Engineer: The target is an arsenate reductase like protein, with this sequence: MGVISTNKREIKLFYNAETSVGMQTLAYLKASKKKILDVDLSKTKVTGTQWTELAKRLEKPIKELINIEHPDFMKEYGKTHDLHGDEDWLKVLVNNPKVVTQPILVNGDKVIQIDTPSRVMSFLEEEEDQN

The starting design is a 68-residue minibinder: SYSDRLYRLMDQLFNVVNERGLLEKVKKGERTIDSVLDELVKIAREKMPDVSEEDIEVIKRIVRAYLQ

A model of the two together, with the target as the first chain:
């Protein structure tokens, strides 16, 4: 049973407010007039169960959600990090969600990563049958 | 397509915001939000002359949300 909401009326955004991509993504969503639950990863931790479900729904291994070039990651683990398996990678995100590589957008059953904030516009158009 | 060009235009406008430090200037009170929007709309029309007025208002709404 998943712990991330599948309510289709509600869009959830996991983002790092310290990033331009995160703040731009948030701006697109705020402009949409939809109900947004925004989770600022610079101030809020996410449980291991939640991260595992997000990765599963994105169809990606946990380590692919992590920006290994992030200053915090480099400081803690270095360039030649000794992390093995999903449990080790999961602890990275649980301990410091700011190292997530991209904003994550959740709407019902659909979960996507945002590499280009303008992509939110096309995502919202696919969810709306508006004239 | 029109939509693809609009998405690319938005990316370009946010690049301008970043390159010119417009968010920081607004936060410092050196620029008003409306003055920044006017600047970006002018650029939008130069880069995409066929952009609709409806989409100009969408652009303004998005950028305003970012600057607030």
């Amino acid at each position: 049973m998943g712990v991330i909401s599948t309510n289709k009326r509600e869009i959830k955004l996991f983002y790092n407010a310290e990033t331009s991509v995160g703040m731009q993504t948030l701006a697109y969503l705020k402009a949409s007039k939809k109900k947004i639950l925004d989770v600022d990863l610079s101030k809020t931790k996410v449980t291991g169960t939640q991260w595992t479900e997000l990765a599963k729904r994105l169809e990606k291994p946990i380590k692919e959600l992590i920006n290994i070039e992030h200053p915090d990651f480099m400081k803690e683990y270095g360039k030649t990090h000794d992390l093995h398996g999903d449990e080790d990678w999961l602890k990275v995100l649980v301990n410091n969600p700011k190292v997530v590589t991209q904003p994550i957008l959740v709407n019902g059953d659909k979960v996507i990563q945002i590499d280009t904030p303008s992509r939110v516009m096309s995502f919202l158009e696919e969810e709306e049958d508006q004239n | 397509s029109y939509s693809d060009r609009l998405y690319r235009l938005m990316d370009q406008l946010f690049n301008v915001v970043n390159e010119r430090g417009l968010l920081e200037k607004v936060k410092k009170g050196e620029r008003t939000i409306d003055s920044v929007l006017d600047e970006l709309v002018k650029i939008a029309r130069e880069k995409m002359p066929d952009v609709s007025e409806e989409d100009i208002e969408v652009i303004k709404r998005i950028v305003r949300a970012y600057l607030q």

Where do they meet?

Analyst: Binder helices 1 and 4 cover a mostly helical site, formed by target S20, M23, Q24, A27, Y28, K30 and A31 on one side and T116, S118, M121, S122 and E125 on the other. All structures and binding outcomes here are computed, not measured.

Engineer: Do the binder edits L6->A, M10->S and R61->K strengthen its hold?

Analyst: No, predicted binding gets much weaker. In helix 1, A6 loses contact with target M121, though S10 still touches target Y28. In helix 4, K61 keeps the hydrogen bond to target A31's backbone. Shrinking two hydrophobic side chains may cost packing, but no edit is isolated.

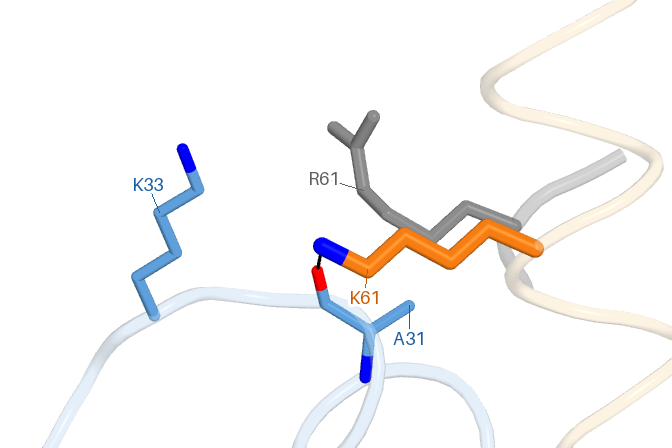
R61->K beside target A31 and K33, with the old side chain gray, the new one orange and target residues blue. Each close-up shows one of several predicted models, with close polar atoms joined by dashes; the text follows the consensus of the predictions, so the two can differ.

Engineer: Do D11->I, F14->M and V58->T reduce binding?

Analyst: Yes, sharply in the prediction, with no reliable placement of the binder. Originally D11 hydrogen-bonds to target S118, F14 rests on target Q24 and Y28, and V58 grazes target M121. Isoleucine cannot make that hydrogen bond, which may contribute.

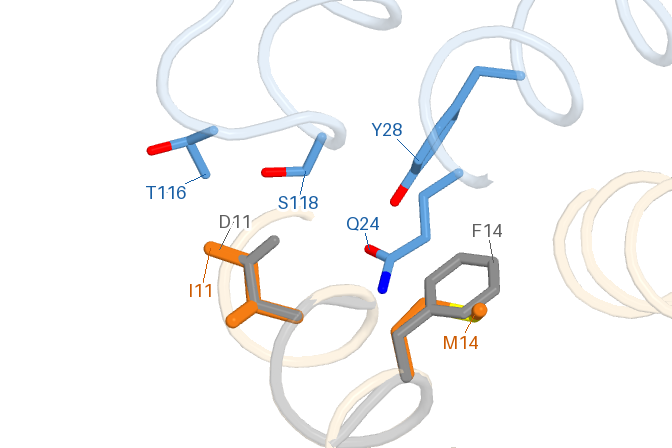
F14->M and D11->I overlaid on the earlier pose, near target Q24, Y28 and S118.

Engineer: Is the mutant with L6->I, R61->F and I62->R a gain-of-binding variant?

Analyst: No, it is predicted to lose heavily, and its pose is uncertain. I62 normally nestles against target A27, Y28 and A31, plausibly a poor place for a long, charged arginine. F61 and I6 also alter residues touching target A31 and M121, so the cause is unresolved.

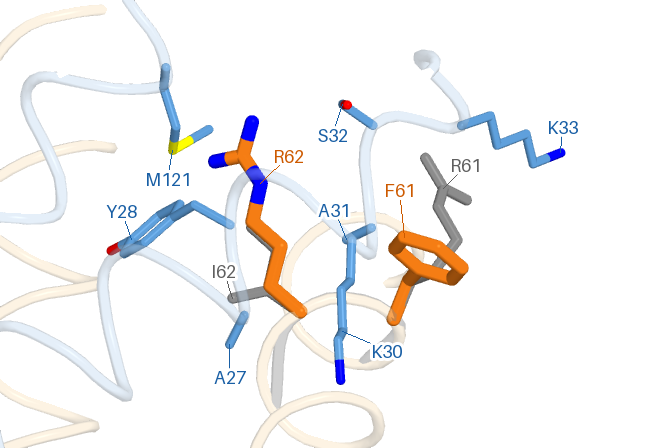
I62->R and R61->F overlaid on the earlier pose, near target A27, Y28 and A31.

Engineer: Does Y66->E strengthen binding?

Analyst: No, modelled binding is far weaker, without a dependable pose. The tyrosine in helix 4 lies across target M23, Q24 and A27. Glutamate probably fails by putting a charge where a broad ring covers uncharged surface.

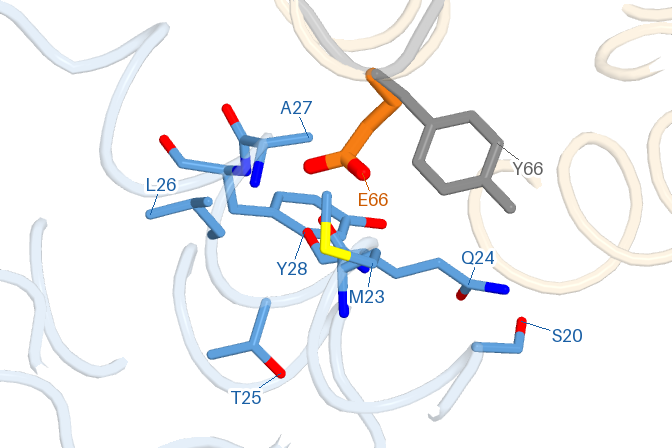
Y66->E overlaid on the earlier pose, near target M23, Q24 and A27.

Engineer: Does I62->F reduce binding?

Analyst: Yes, the predicted drop is large, and no convincing complex forms. Phenylalanine is still hydrophobic, so its ring is probably too bulky for the space against target A27, Y28 and A31.

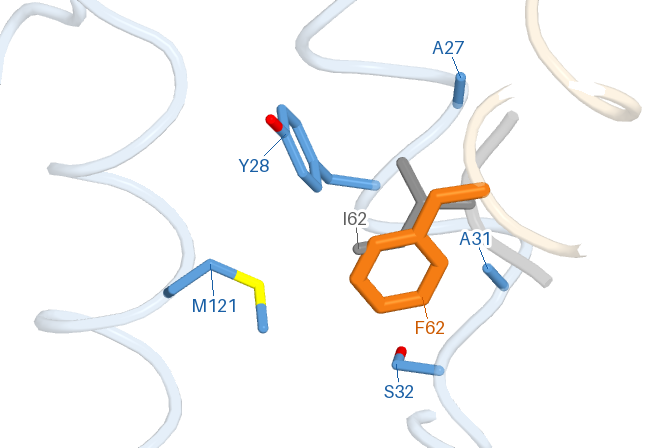
I62->F beside target A27, Y28 and A31.

Engineer: Do Y7->E and I62->V give a gain of binding?

Analyst: Yes, a predicted gain, and both enter the running best. Y7 in helix 1 contacts target S118, M121, S122 and E125. E7 gives up E125 but forms a salt bridge with target R119 and a hydrogen bond to S122. The smaller V62 keeps all three of isoleucine's partners. Either edit could be responsible.

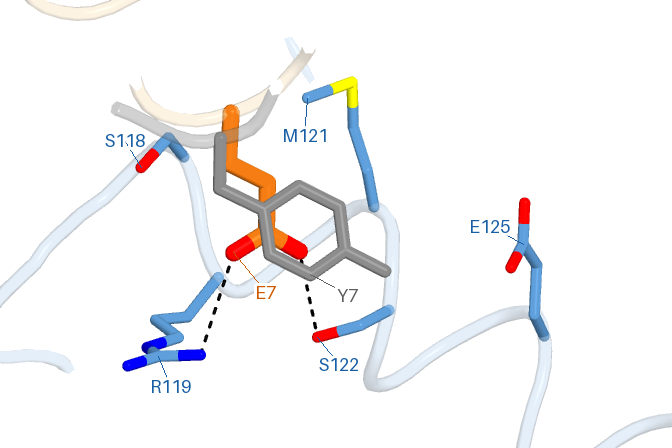
Y7->E beside target S118, R119, M121, S122 and E125.

Engineer: Does N18->L strengthen the hold?

Analyst: Yes, computed binding strengthens, and L18 joins the running best. N18 in helix 1 has no lasting target contact, whereas leucine brushes target S20 and Q24. A little extra nonpolar cover may help, as may leucine's preference for helices.

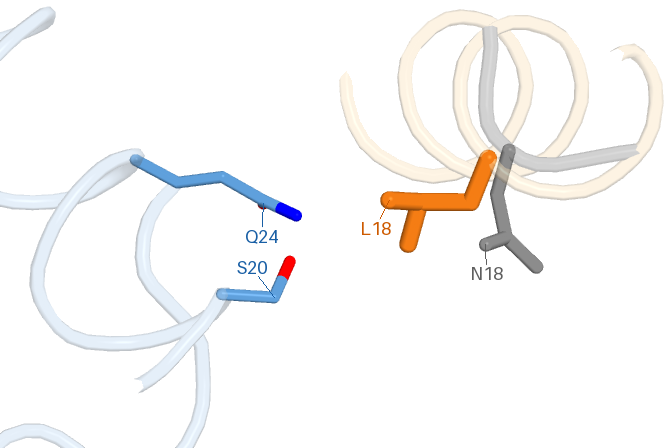
N18->L beside target S20 and Q24.

Engineer: Do E7->I and V62->N reduce binding?

Analyst: Yes, greatly, by prediction. I7 keeps target S118 but loses M121 and the hydrogen bond to S122. N62 loses target A27 and puts a polar amide on a largely nonpolar patch. Both could hurt, despite a new contact between binder Y2 and target M121.

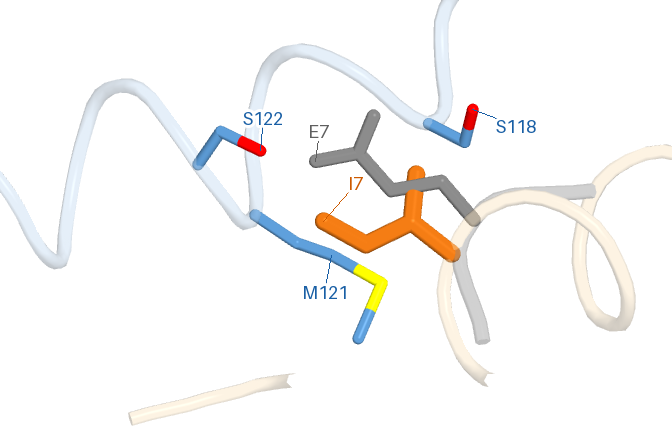
E7->I beside target S118, M121 and S122.

Engineer: Is D11->F a gain-of-binding variant?

Analyst: No, it shows a large predicted loss. The hydrogen bond to target S118 disappears and the ring finds no stable partner. Binder E7 and M10 also lose target M121, suggesting that aspartate helps seat this stretch of helix 1.

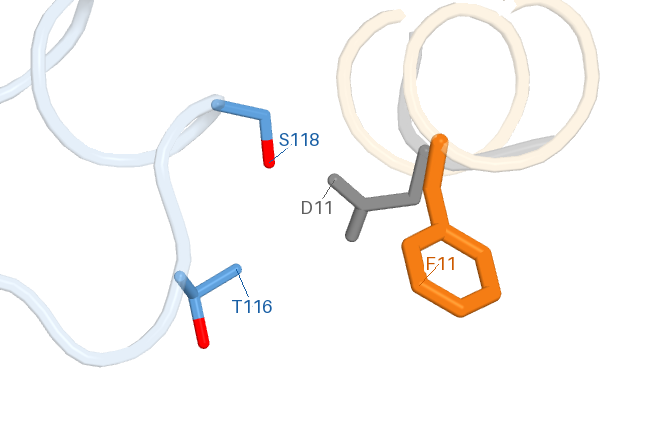
D11->F beside target T116 and S118.

Engineer: Does R8->G strengthen binding?

Analyst: No, predicted binding stays roughly where it is, and R8 remains. Although it sits beside interface residues in helix 1, neither arginine nor glycine here keeps contact with the target.

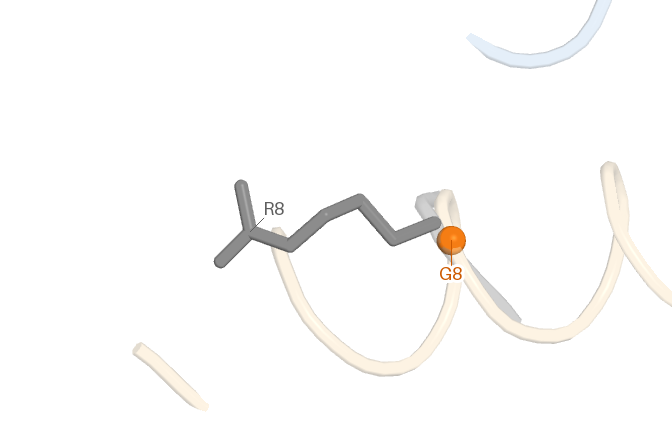
R8->G, with no target residue close enough to draw.

Engineer: Do L6->F, E7->K and A65->I reduce binding?

Analyst: No, they increase it in the prediction, and all three enter the running best. F6, like L6 by now, only skims target M121. K7 keeps M121 and S122 and forms a salt bridge with target E125. I65 in helix 4 extends alanine's contact with target A27 to K30 and A31. Binder S1 and Y2 also reach E125, and Y2 meets M121. The charge pairing and fuller packing both look useful, but their shares are unknown.

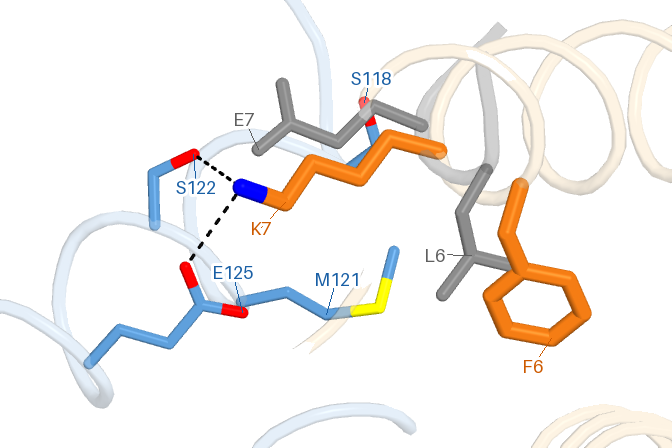
E7->K and L6->F near target S118, M121, S122 and E125.

Engineer: Do Y2->S, D11->E and F14->G give a gain of binding?

Analyst: No, expected binding falls steeply, and the pose is unreliable. The edits remove the loop ring resting on target M121, lengthen the partner of target S118 and strip away the side chain covering target Q24 and Y28. Any could matter.

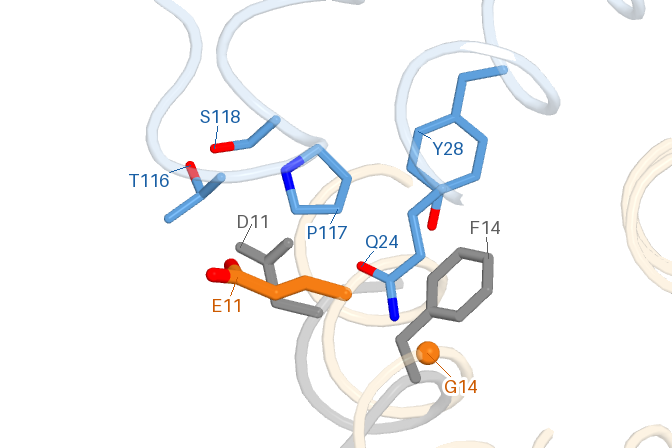
D11->E and F14->G near target Q24, Y28 and S118.

Engineer: Does F14->I strengthen the hold?

Analyst: No, modelled binding gets weaker. I14 keeps target Q24 but loses Y28, perhaps because it branches close to the backbone and reaches less far. Binder Y66 gains a hydrogen bond to Q24, while binder R61 comes near the like charge of target K33.

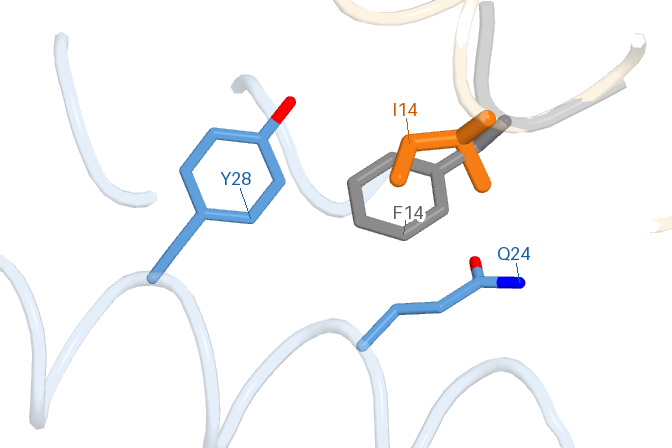
F14->I beside target Q24 and Y28.

Engineer: Do Y2->F, D11->Y and F14->Y reduce binding?

Analyst: Yes, predicted binding drops a long way, with no trustworthy pose. Positions 2 and 14 only lose or gain a hydroxyl. A ring replacing the aspartate at target S118 is the likeliest cause, given D11->F, though it is not isolated here.

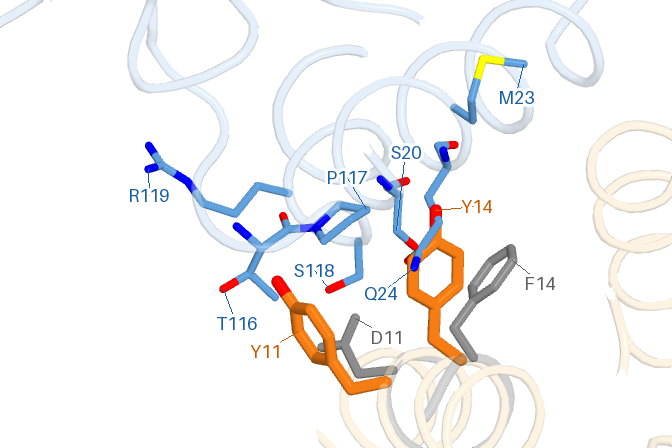
D11->Y and F14->Y overlaid on the earlier pose, near target Q24, T116 and S118.

Engineer: Is the mutant with Y2->M and F14->N a gain-of-binding variant?

Analyst: No, it is computed to lose badly. M2 gives up target M121 and the backbone hydrogen bond to E125, which binder S1 also leaves. The small, polar N14 keeps target Q24 but loses Y28. Binder K7 picks up target S118, apparently too little to compensate.

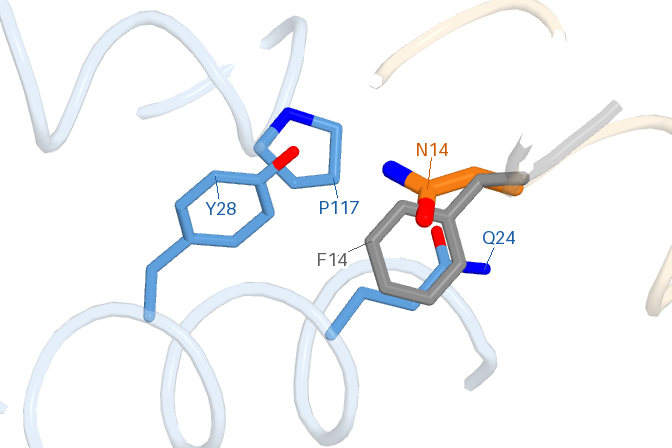
F14->N beside target Q24, Y28 and P117.

Engineer: Does K28->S in the binder strengthen binding?

Analyst: No, the prediction hardly moves, and K28 stays. This position is in helix 2, where neither side chain engages the target.

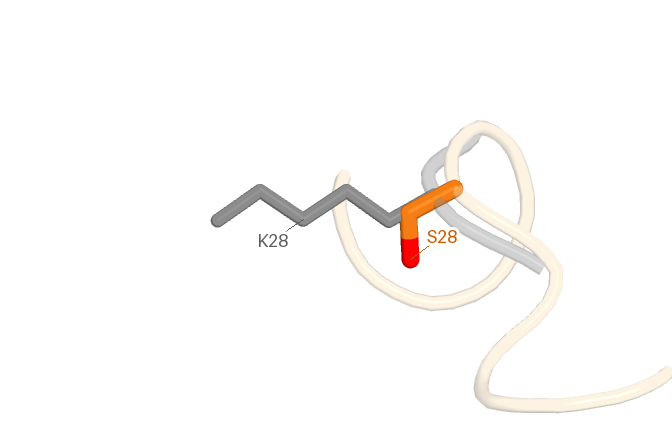
Binder K28->S, with no target residue close enough to draw.

Engineer: Does F14->L reduce binding?

Analyst: No, predicted binding holds, and the running best keeps F14. Leucine touches both target Q24 and Y28, as phenylalanine does. Set beside isoleucine, this suggests that reaching Y28 matters more than being aromatic.

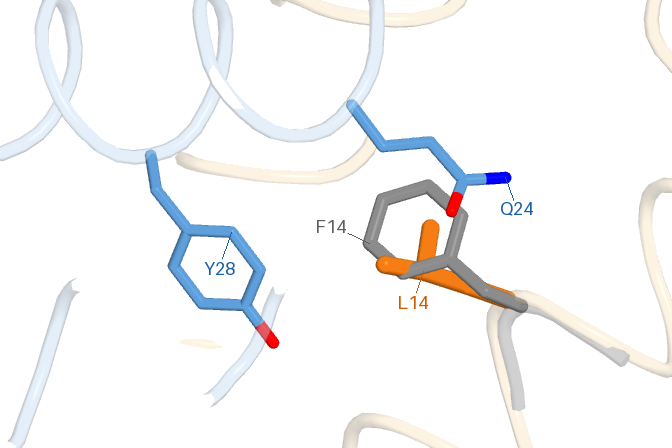
F14->L beside target Q24 and Y28.

Engineer: Do D11->E, I65->T and Y66->L give a gain of binding?

Analyst: No, the predicted loss is large, and the binder shifts. E11 leaves target S118 and merely grazes S20 and Q24. T65 loses target A27. L66 keeps target M23 and adds L26, but loses Q24 and tyrosine's hydrogen bond to S20. Binder S1 and Y2 also come away. With the whole pose moving, no single edit can be blamed.

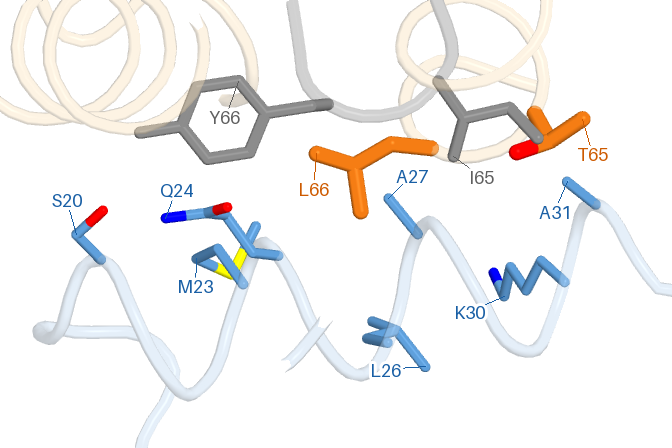
I65->T and Y66->L near target S20, M23, Q24, A27, K30 and A31.

Engineer: Which design is best overall?

Analyst: The one carrying L6->F, Y7->K, N18->L, I62->V and A65->I. It has a confidently modelled interface and is predicted to bind far better than the start. Its sequence is: SYSDRFKRLMDQLFNVVLERGLLEKVKKGERTIDSVLDELVKIAREKMPDVSEEDIEVIKRVVRIYLQ

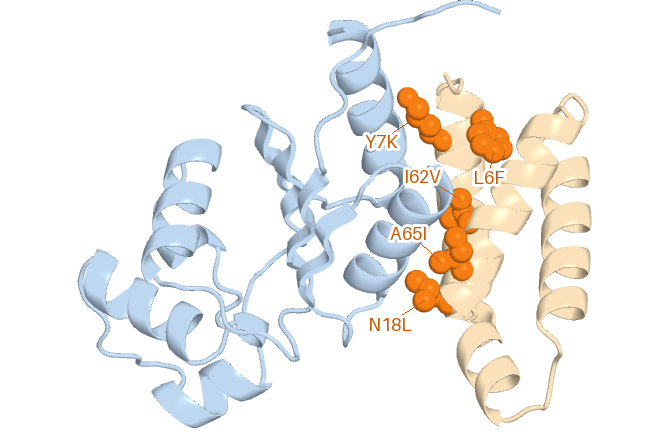
The final complex, with the target pale blue, the binder pale orange and side chains that differ from the start as orange spheres.

Engineer: What does this target want from a binder?

Analyst: The predictions favor a hydrophobic core around target A27, Y28 and A31. That means phenylalanine or leucine at binder position 14, valine or isoleucine at 62, and M10 spanning target Y28 and M121. Alongside it, they favor Y66 over target M23 and Q24, L18 by target S20, and aspartate at 11 for target S118.

Position 7 appears to suit a charged side chain that hydrogen-bonds to target S122, with lysine pairing with target E125 in the best design. That design also has I65 on target A27, K30 and A31, R61 bonded to A31's backbone and Y2 on target M121, though none of these is tested alone.

The predictions argue against a ring at 11 or 62, glutamate at 66, and side chains at 14 that miss target Y28. The edits at binder positions 8 and 28, which make no steady target contact, change little.